# A minibinder against a helix and strand of a folate-pathway enzyme

The binder covered a surface made of an exposed helix, the strand that follows it and a stretch near the C-terminus, where charged side chains lay among nonpolar ones. This surface belonged to 2-amino-4-hydroxy-6-hydroxymethyldihydropteridine pyrophosphokinase from Chromatiales.

Target sequence: MRPATDTPRSPDSESDNVHAFIALGSNLDQPVKQLVDAMSALDGLPGTDVLRTSQMYANPPMGPQDQPDYVNAVALISTSLTPGALLQALKGLEQSAGRLSTQAWGARVLDLDILTYGEMTMNTPTLTIPHPGIAKRRFVLAPWHEIAPDTRLPDGRLIAELLSSAPEHPLHIVAPSTISQKRH

Starting binder, 65 residues: MSEEERRLLSEEKQRRIRQSFELVLAEDGGDIEEARRHMQEVIRRHAKSPRMRRVLLLFLEEVIQ

A model of the two together, with the target as the first chain:
């Protein structure tokens, strides 16, 4: 028989939080405003704080269609949300952004992806961590390397090495970050 | 804004609001009223509490002036 445990406890600050990297992308008119909104939305999630954000990188569309550039960024967050709860929260943010958009069908409004979640490896029908597309996406690797150049994936690969090996793709910076970074 | 309310605004939150407003203003081509409207919507949607929302909205007005 265990004794009663109904006395409230003050949690240690940050002791249960995990660091995660989130990729953000938008190709709507005014994508910088969309990413500013999305970064504020991430920071507003329960148990979650945005710690760093990259600059915003434009990725010109391929092909003959006259589409707006994709704009991408990466954020580092501290969160107490589980991977599943975080995924669900990100899907909610994407859905909210879709409801605010005036673009026609077929246009993506906002993409939010979990790149890593601590040192975790996970592969379920609904969630793969680390994100399976990392190695081939310079538009994710460049902003990620900017804010965390020494990051190593759980499988041992360095973000810097993945970036140097990724397929070349035009990128240019279109906006500074919303949060100051510390360089190391 | 009262002194008590100002204590809720860390220097990091202040920098975030200033930087976000500058980015929005640039994308709006310098249209201050459109940038104000967008930032107000961002704050109203995402502030973690009604009290923080009010404080951030008041600070946004300081930034704009």
């Amino acid at each position: 028989m265990r004794p009663a445990t109904d006395t409230p406890r003050s949690p240690d600050s940050e002791s249960d939080n995990v660091h995660a990297f989130i990729a953000l992308g938008s190709n709507l008119d005014q994508p910088v405003k969309q990413l500013v909104d999305a970064m504020s939305a991430l920071d507003g999630l329960p148990g979650t704080d945005v710690l760093r954000t990259s600059q915003m990188y434009a990725n010109p569309p391929m092909g003959p269609q006259d589409q707006p550039d994709y704009v991408n960024a990466v954020a580092l967050i501290s969160t107490s949300l589980t991977p599943g709860a975080l995924l669900q929260a990100l899907k909610g943010l994407e859905q909210s952004a879709g409801r605010l958009s005036t673009q026609a069908w077929g246009a993506r409004v906002l993409d939010l992806d979990i790149l890593t979640y601590g040192e975790m490896t996970m592969n379920t029908p609904t969630l793969t961590i680390p994100h399976p597309g990392i190695a081939k996406r310079r538009f994710v690797l460049a902003p990620w390397h900017e804010i965390a150049p020494d990051t190593r994936l759980p499988d041992g690969r360095l973000i810097a090495e993945l970036l140097s090996s990724a397929p070349e793709h035009p990128l240019h910076i279109v906006a500074p970050s919303t949060i100051s970074q510390k360089r190391h | 804004m009262s002194e008590e309310e100002r204590r809720l605004l860390s220097e990091e939150k202040q920098r975030r609001i200033r930087q976000s407003f500058e980015l929005v203003l640039a994308e709006d081509g310098g249209d201050i009223e459109e940038a104000r409207r967008h930032m107000q919507e961002v704050i109203r949607r995402h502030a973690k509490s009604p009290r923080m929302r009010r404080v951030l909205l008041l600070f946004l007005e300081e930034v704009i002036q």

All structures here were predicted, and every verdict on binding was computed from them rather than measured. Each trial made substitutions in the best design so far, which I call the template.

## Helix 3 and the target helix

Trial 1 changed binder arginine 45, which formed a salt bridge from helix 3 to target Asp37, to lysine. With this substitution, predicted binding appeared enhanced, and the variant became the template. Lys45 held no lasting contact, but binder Glu12 now met target Leu51 and Arg52 and hydrogen-bonded to the Thr53 backbone. Binder Arg16, Gln19 and Leu23 lost contact with target Ile179, Thr178 and Val36, respectively. The binder may have settled differently; the local contacts did not explain the gain.

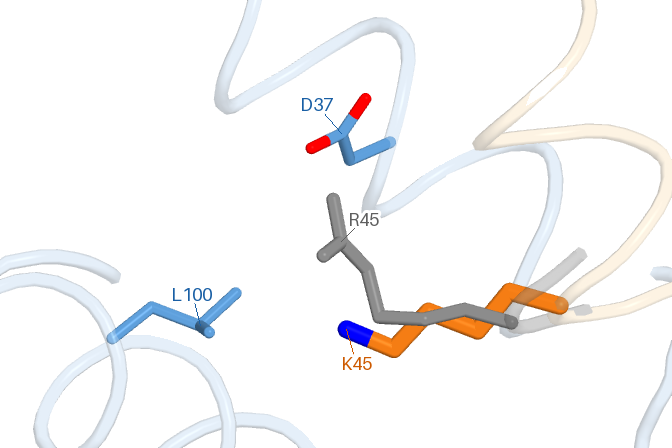
Arginine 45 (gray) to lysine (orange), with target Asp37 and Leu100 in blue. These views use one predicted model apiece and draw its polar contacts as dashes; the description keeps to bonds found in a majority of the models.

Trial 2 changed binder valine 42, which rested against target Asp37, to histidine. In simulations of the complex, the variant was predicted to bind far less favorably than the template. It could not be placed reliably, and I suspect the ring was too bulky to fit against the target helix.

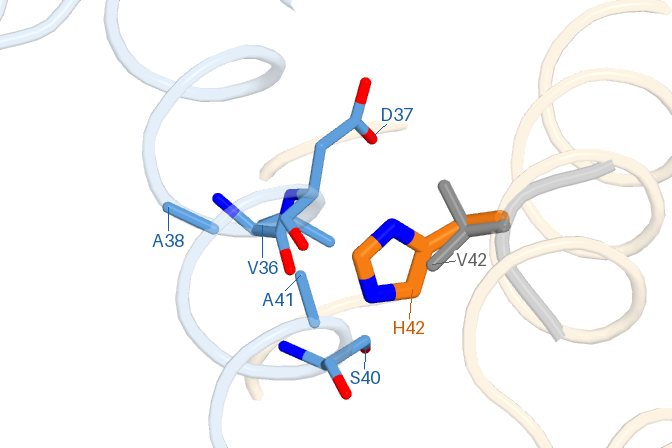
Valine 42 to histidine, laid onto the template's pose beside target Val36, Asp37 and Ser40.

## Around binder position 16

Trial 3 changed binder arginine 16 to tyrosine, alanine 26 to valine and glutamate 34 to glutamine. On helix 2, Arg16 had paired with target Asp43 and touched Val50 and Thr53, while Ala26 lay against target Pro176 and Ile179. Glu34, on helix 3, only grazed target Lys33. I'd call this set a heavy loser for predicted binding.

Tyr16 touched target Met39 and hydrogen-bonded to Ser40 and the Val36 backbone, Val26 met target Pro176 and Ser177, and Gln34 had no regular partner. Binder Glu27 gained a salt bridge to target Lys33, but binder Leu23 lost target Ala175 and Ile179. A looser fit along that stretch may have mattered, though no single substitution could be blamed.

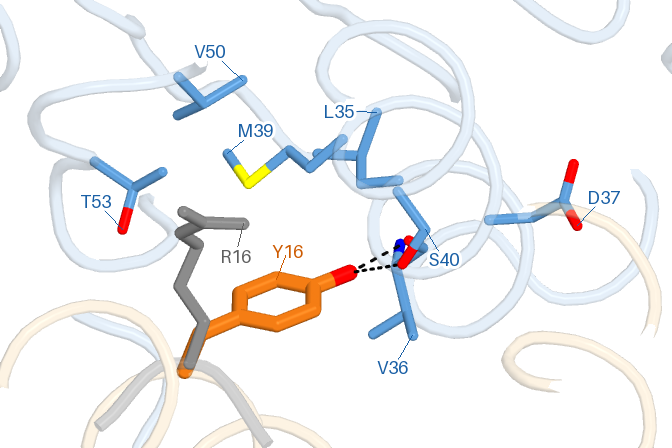
Arginine 16 to tyrosine, with target Val36, Met39, Ser40 and Thr53.

Trial 4 changed only arginine 16, the partner of target Asp43, Val50 and Thr53, to glutamine. For this binder, the modelled association was strongly disfavored relative to the template. No dependable pose emerged. Glutamine probably gave up the charge without offering enough nonpolar surface in exchange.

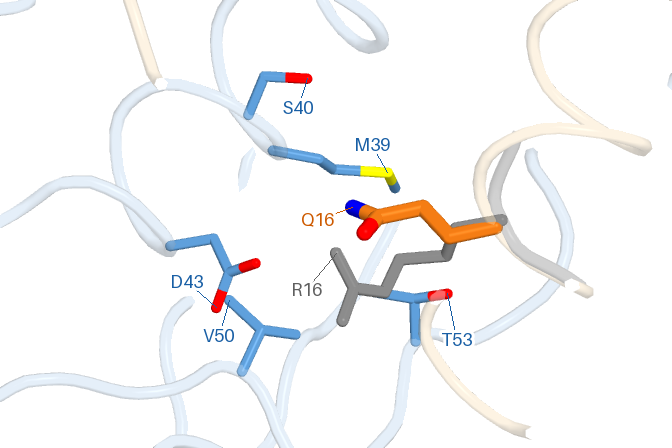
Arginine 16 to glutamine, overlaid on the template's pose near target Asp43, Val50 and Thr53.

## Along the target helix and the neighboring nonpolar patch

Trial 5 changed binder glutamate 27, on helix 2, to methionine. The glutamate had touched target Gln30 and Val32 and hydrogen-bonded to the backbone of Val32 and Lys33. In the presence of methionine, computed binding appeared greatly diminished, and the binder's position became uncertain. The first turn of a helix exposes backbone NH groups that suit a carboxylate, and methionine presumably could not cap them.

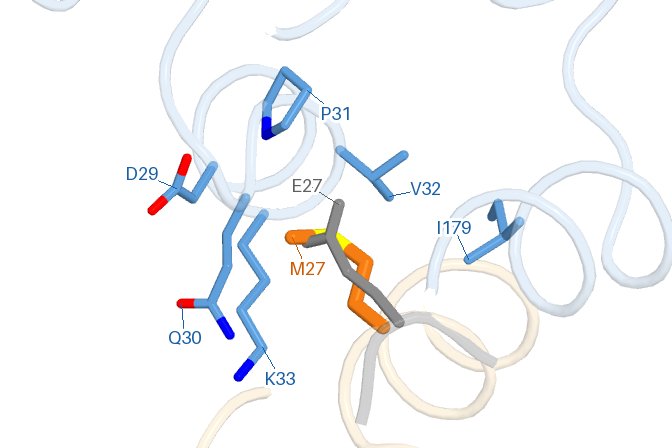
Glutamate 27 to methionine, set on the template's pose with target Gln30, Val32 and Lys33.

Trial 6 changed binder histidine 46, which lay on helix 3 against target Ser40 and Ala41, to glutamine. In simulations, this variant was predicted to bind much less favorably than the template. There was no trustworthy pose to inspect, but a flexible amide may have covered these small residues less well than a flat ring.

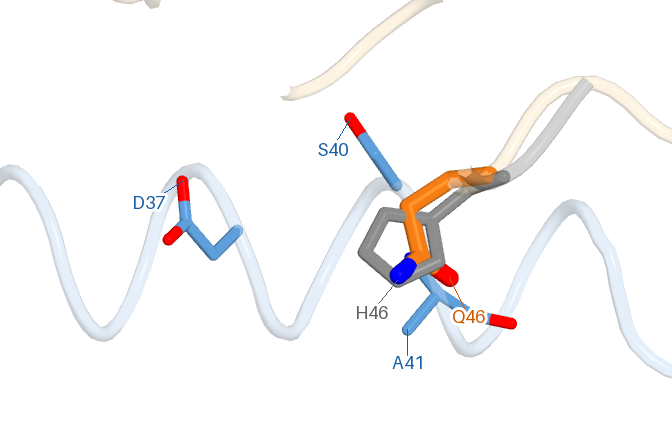
Histidine 46 to glutamine, superposed on the template's pose by target Asp37, Ser40 and Ala41.

Trial 7 changed binder leucine 23 to methionine. From helix 2, the leucine had nestled among target Met56, Val174, Ala175, Pro176 and Ile179. I'd call this substitution neutral for predicted binding, and the template kept leucine. Met23 covered much the same patch, trading target Ile179 for Val32, which suggested that a flexible hydrophobic side chain of similar size could do the same job.

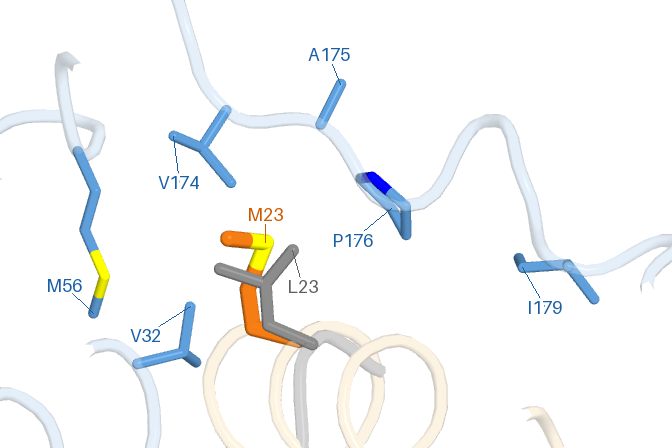
Leucine 23 to methionine, among target Val32, Met56, Val174, Pro176 and Ile179.

Trial 8 changed binder histidine 46, still against target Ser40 and Ala41, to tryptophan. For the binder carrying it, the predicted association was heavily disfavored, with no well-defined complex. Since glutamine had also fared badly, I inferred that the site preferred a compact polar ring and had too little room for an indole.

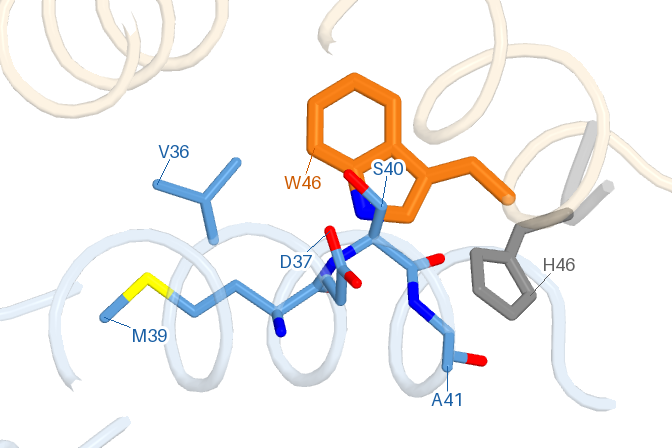
Histidine 46 to tryptophan, laid onto the template's pose near target Asp37, Ser40 and Ala41.

## The face of helix 2

Trial 9 changed binder glutamate 12 to aspartate, arginine 16 to phenylalanine and glutamine 19 to methionine. Glu12 had touched target Leu51 and Arg52 and hydrogen-bonded to Thr53, Arg16 had bridged to target Asp43 beside Val50 and Thr53, and Gln19 had no persistent contact. With these substitutions, modelled binding appeared enhanced, and all three joined Lys45 in the template.

Asp12 stayed against target Leu51 and Arg52, exchanging the Thr53 hydrogen bonds for a salt bridge to Arg52. Phe16 lay against target Val36, Met39 and Thr53, and Met19 reached target Gln55. Binder Val24 and Lys48 lost contact with target Val36 and Gly44, respectively. Burying a phenyl ring may have repaid the loss of arginine's charge, but it could not be credited alone. Tyrosine had come with different companions, so its poor showing could not be pinned on the hydroxyl.

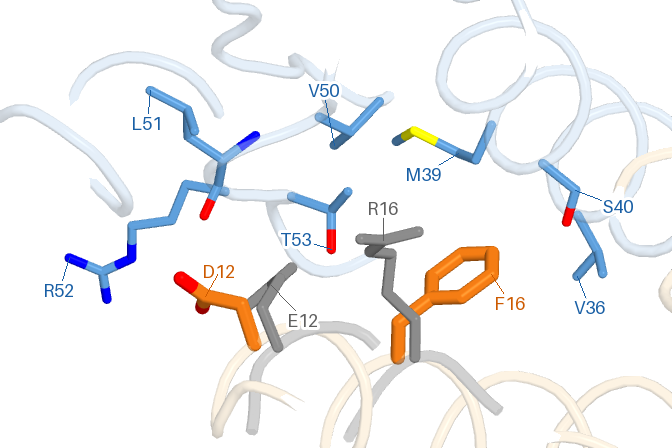
Arginine 16 to phenylalanine and glutamate 12 to aspartate, with target Val36, Met39, Leu51, Arg52 and Thr53.

Trial 10 changed binder leucine 23, seated between target Met56 and the stretch around Pro176, to lysine. In simulations, the variant was modelled as binding far less favorably than the new template and found no convincing placement. A patch that accepted leucine and methionine probably penalized a buried charge.

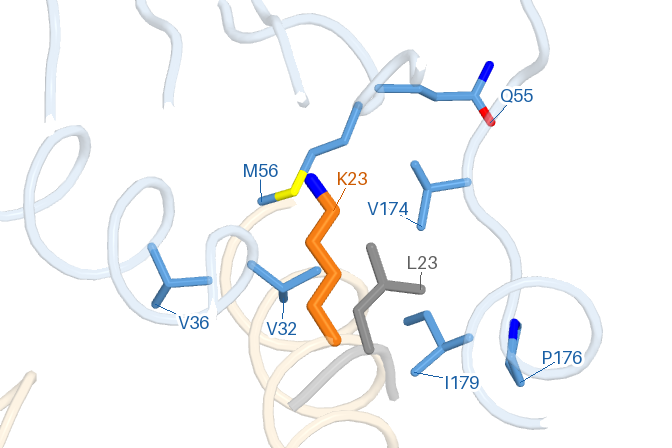
Leucine 23 to lysine, overlaid on the template's pose among target Met56, Val174, Pro176 and Ile179.

Trial 11 changed binder glutamate 22 to valine, leucine 23 to isoleucine and lysine 45 to glutamine. Glu22 had leaned on target Pro176, Leu23 had filled the nonpolar patch, and Lys45 had just brushed target Asp37. I'd call the combination a clear and heavy loser for computed binding. The pose was unresolved. Adjacent beta-branched residues might have strained helix 2, though their effects were not separated from that of Gln45.

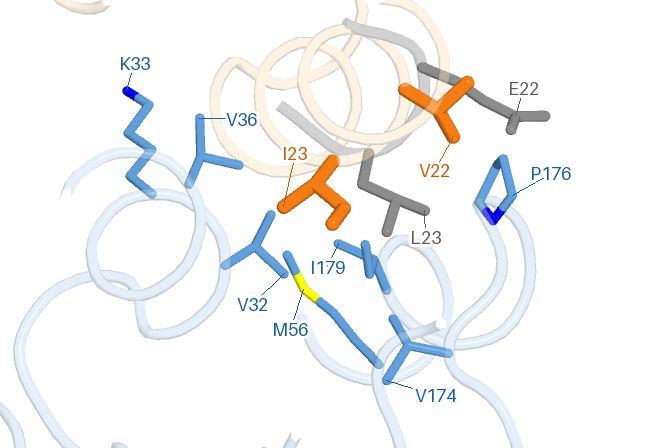
Leucine 23 to isoleucine and glutamate 22 to valine, set on the template's pose with target Met56, Val174 and Pro176.

## Helix 2 and the binder's loops

Trial 12 changed binder serine 20 to glutamate, leucine 23 to isoleucine and lysine 48 to leucine. Ser20 had touched target Val36, beside the patch under Leu23. Lys48, in the loop after helix 3, had formed a salt bridge with target Asp49 and hydrogen bonds to the Asp43 and Thr48 backbone. For this binder, the expected association was sharply disfavored, and no reliable geometry emerged. Isoleucine had now appeared in two losing sets, but crowding at position 20 or loss of the lysine was also a plausible cause.

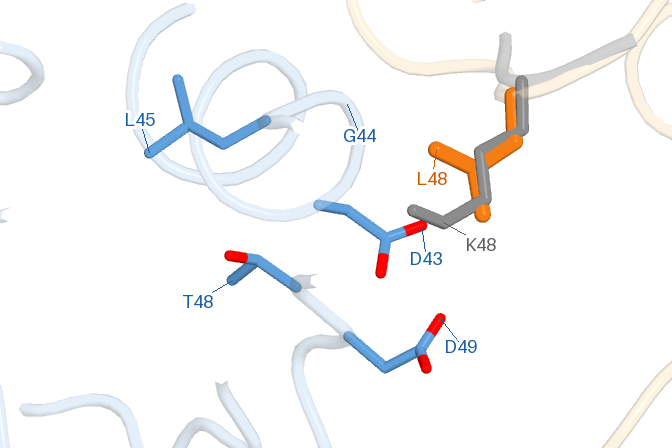
Lysine 48 to leucine, superposed on the template's pose by target Asp43, Thr48 and Asp49.

Trial 13 changed binder serine 20, next to target Val36, to asparagine. In its presence, predicted binding appeared severely diminished, and the binder had no secure position. The helices probably approached too closely here for a larger polar side chain, which would also fit the result with glutamate.

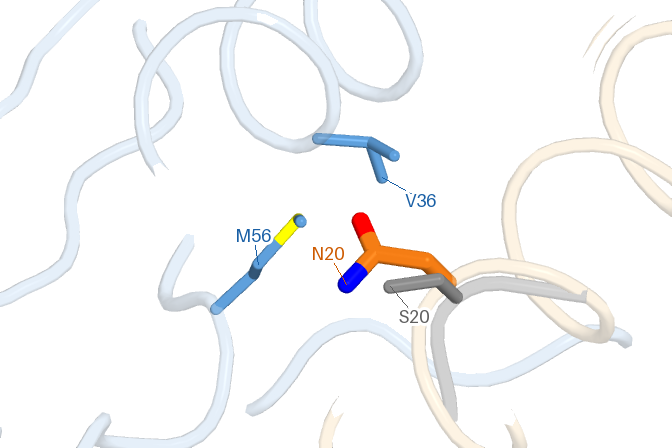
Serine 20 to asparagine, laid onto the template's pose with target Val36 and Met56.

Trial 14 changed binder alanine 26 to leucine, glycine 29 to lysine and lysine 48 to tyrosine. Ala26 had sat against target Pro176 and Ile179, loop residue Gly29 had skimmed target Arg183, and Lys48 had engaged target Asp43, Thr48 and Asp49. In simulations, the variant was predicted to bind less favorably than the template.

Leu26 only grazed target Val174 through Pro176, Lys29 found no stable partner, and Tyr48 scarcely reached target Asp43. Binder Leu23 lost target Ile179, and binder Val42 moved from target Asp37 to Val36. Thinner contact at both ends of the interface seemed the likely cause.

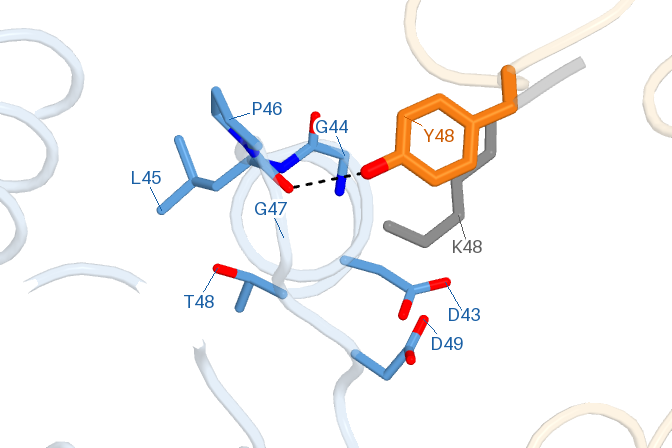
Lysine 48 to tyrosine, with target Asp43, Gly44, Thr48 and Asp49.

Trial 15 changed binder aspartate 12 to glutamate, valine 24 to glutamine and lysine 48 to asparagine. Asp12 had paired with target Arg52, Val24 had rested on target Lys33, and Lys48 had held target Asp49 and the nearby backbone. I'd call these substitutions a loser for predicted binding, by a wide margin. The complex was too uncertain to read. A short, neutral asparagine probably could not replace the lysine, although the other substitutions may have contributed.

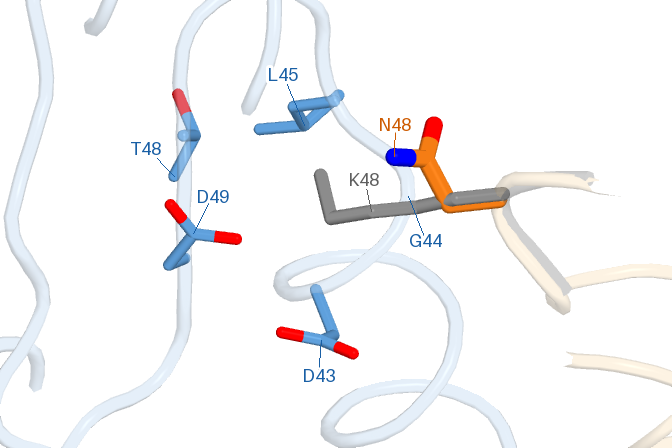
Lysine 48 to asparagine, overlaid on the template's pose near target Asp43, Thr48 and Asp49.

## The whole interface

The best design was the template from trial 9, carrying Asp12, Phe16, Met19 and Lys45. It was predicted to bind far better than the starting binder, with a confidently modelled interface.

Final sequence: MSEEERRLLSEDKQRFIRMSFELVLAEDGGDIEEARRHMQEVIRKHAKSPRMRRVLLLFLEEVIQ

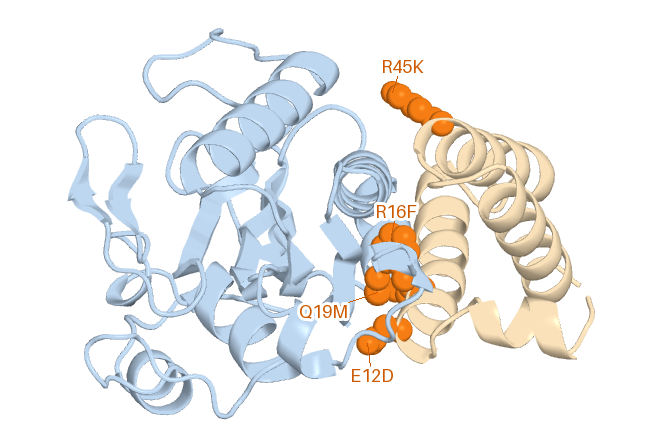
The final complex, with the target pale blue, the binder pale orange and the side chains that differ from the start as orange spheres.

The predictions favored a nonpolar center on binder helix 2, with leucine or methionine at position 23 against target Met56 and the stretch around Pro176. They also favored Asp12, Phe16 and Met19 as a group, placing an acid by target Arg52, a ring on Val36 and Met39, and a nonpolar chain along Gln55. Around this center they preferred binder Glu27 capping the target helix, His46 over target Ser40 and Ala41, and lysine over arginine at position 45. Binder Lys48 by target Asp49 looked worth keeping, though it was never replaced alone.

By the same predictions, the things to avoid were a positive charge at position 23, glutamine at 16, loss of the carboxylate at 27, glutamine or tryptophan at 46, and larger polar side chains where binder Ser20 and Val42 lay close against the target helix.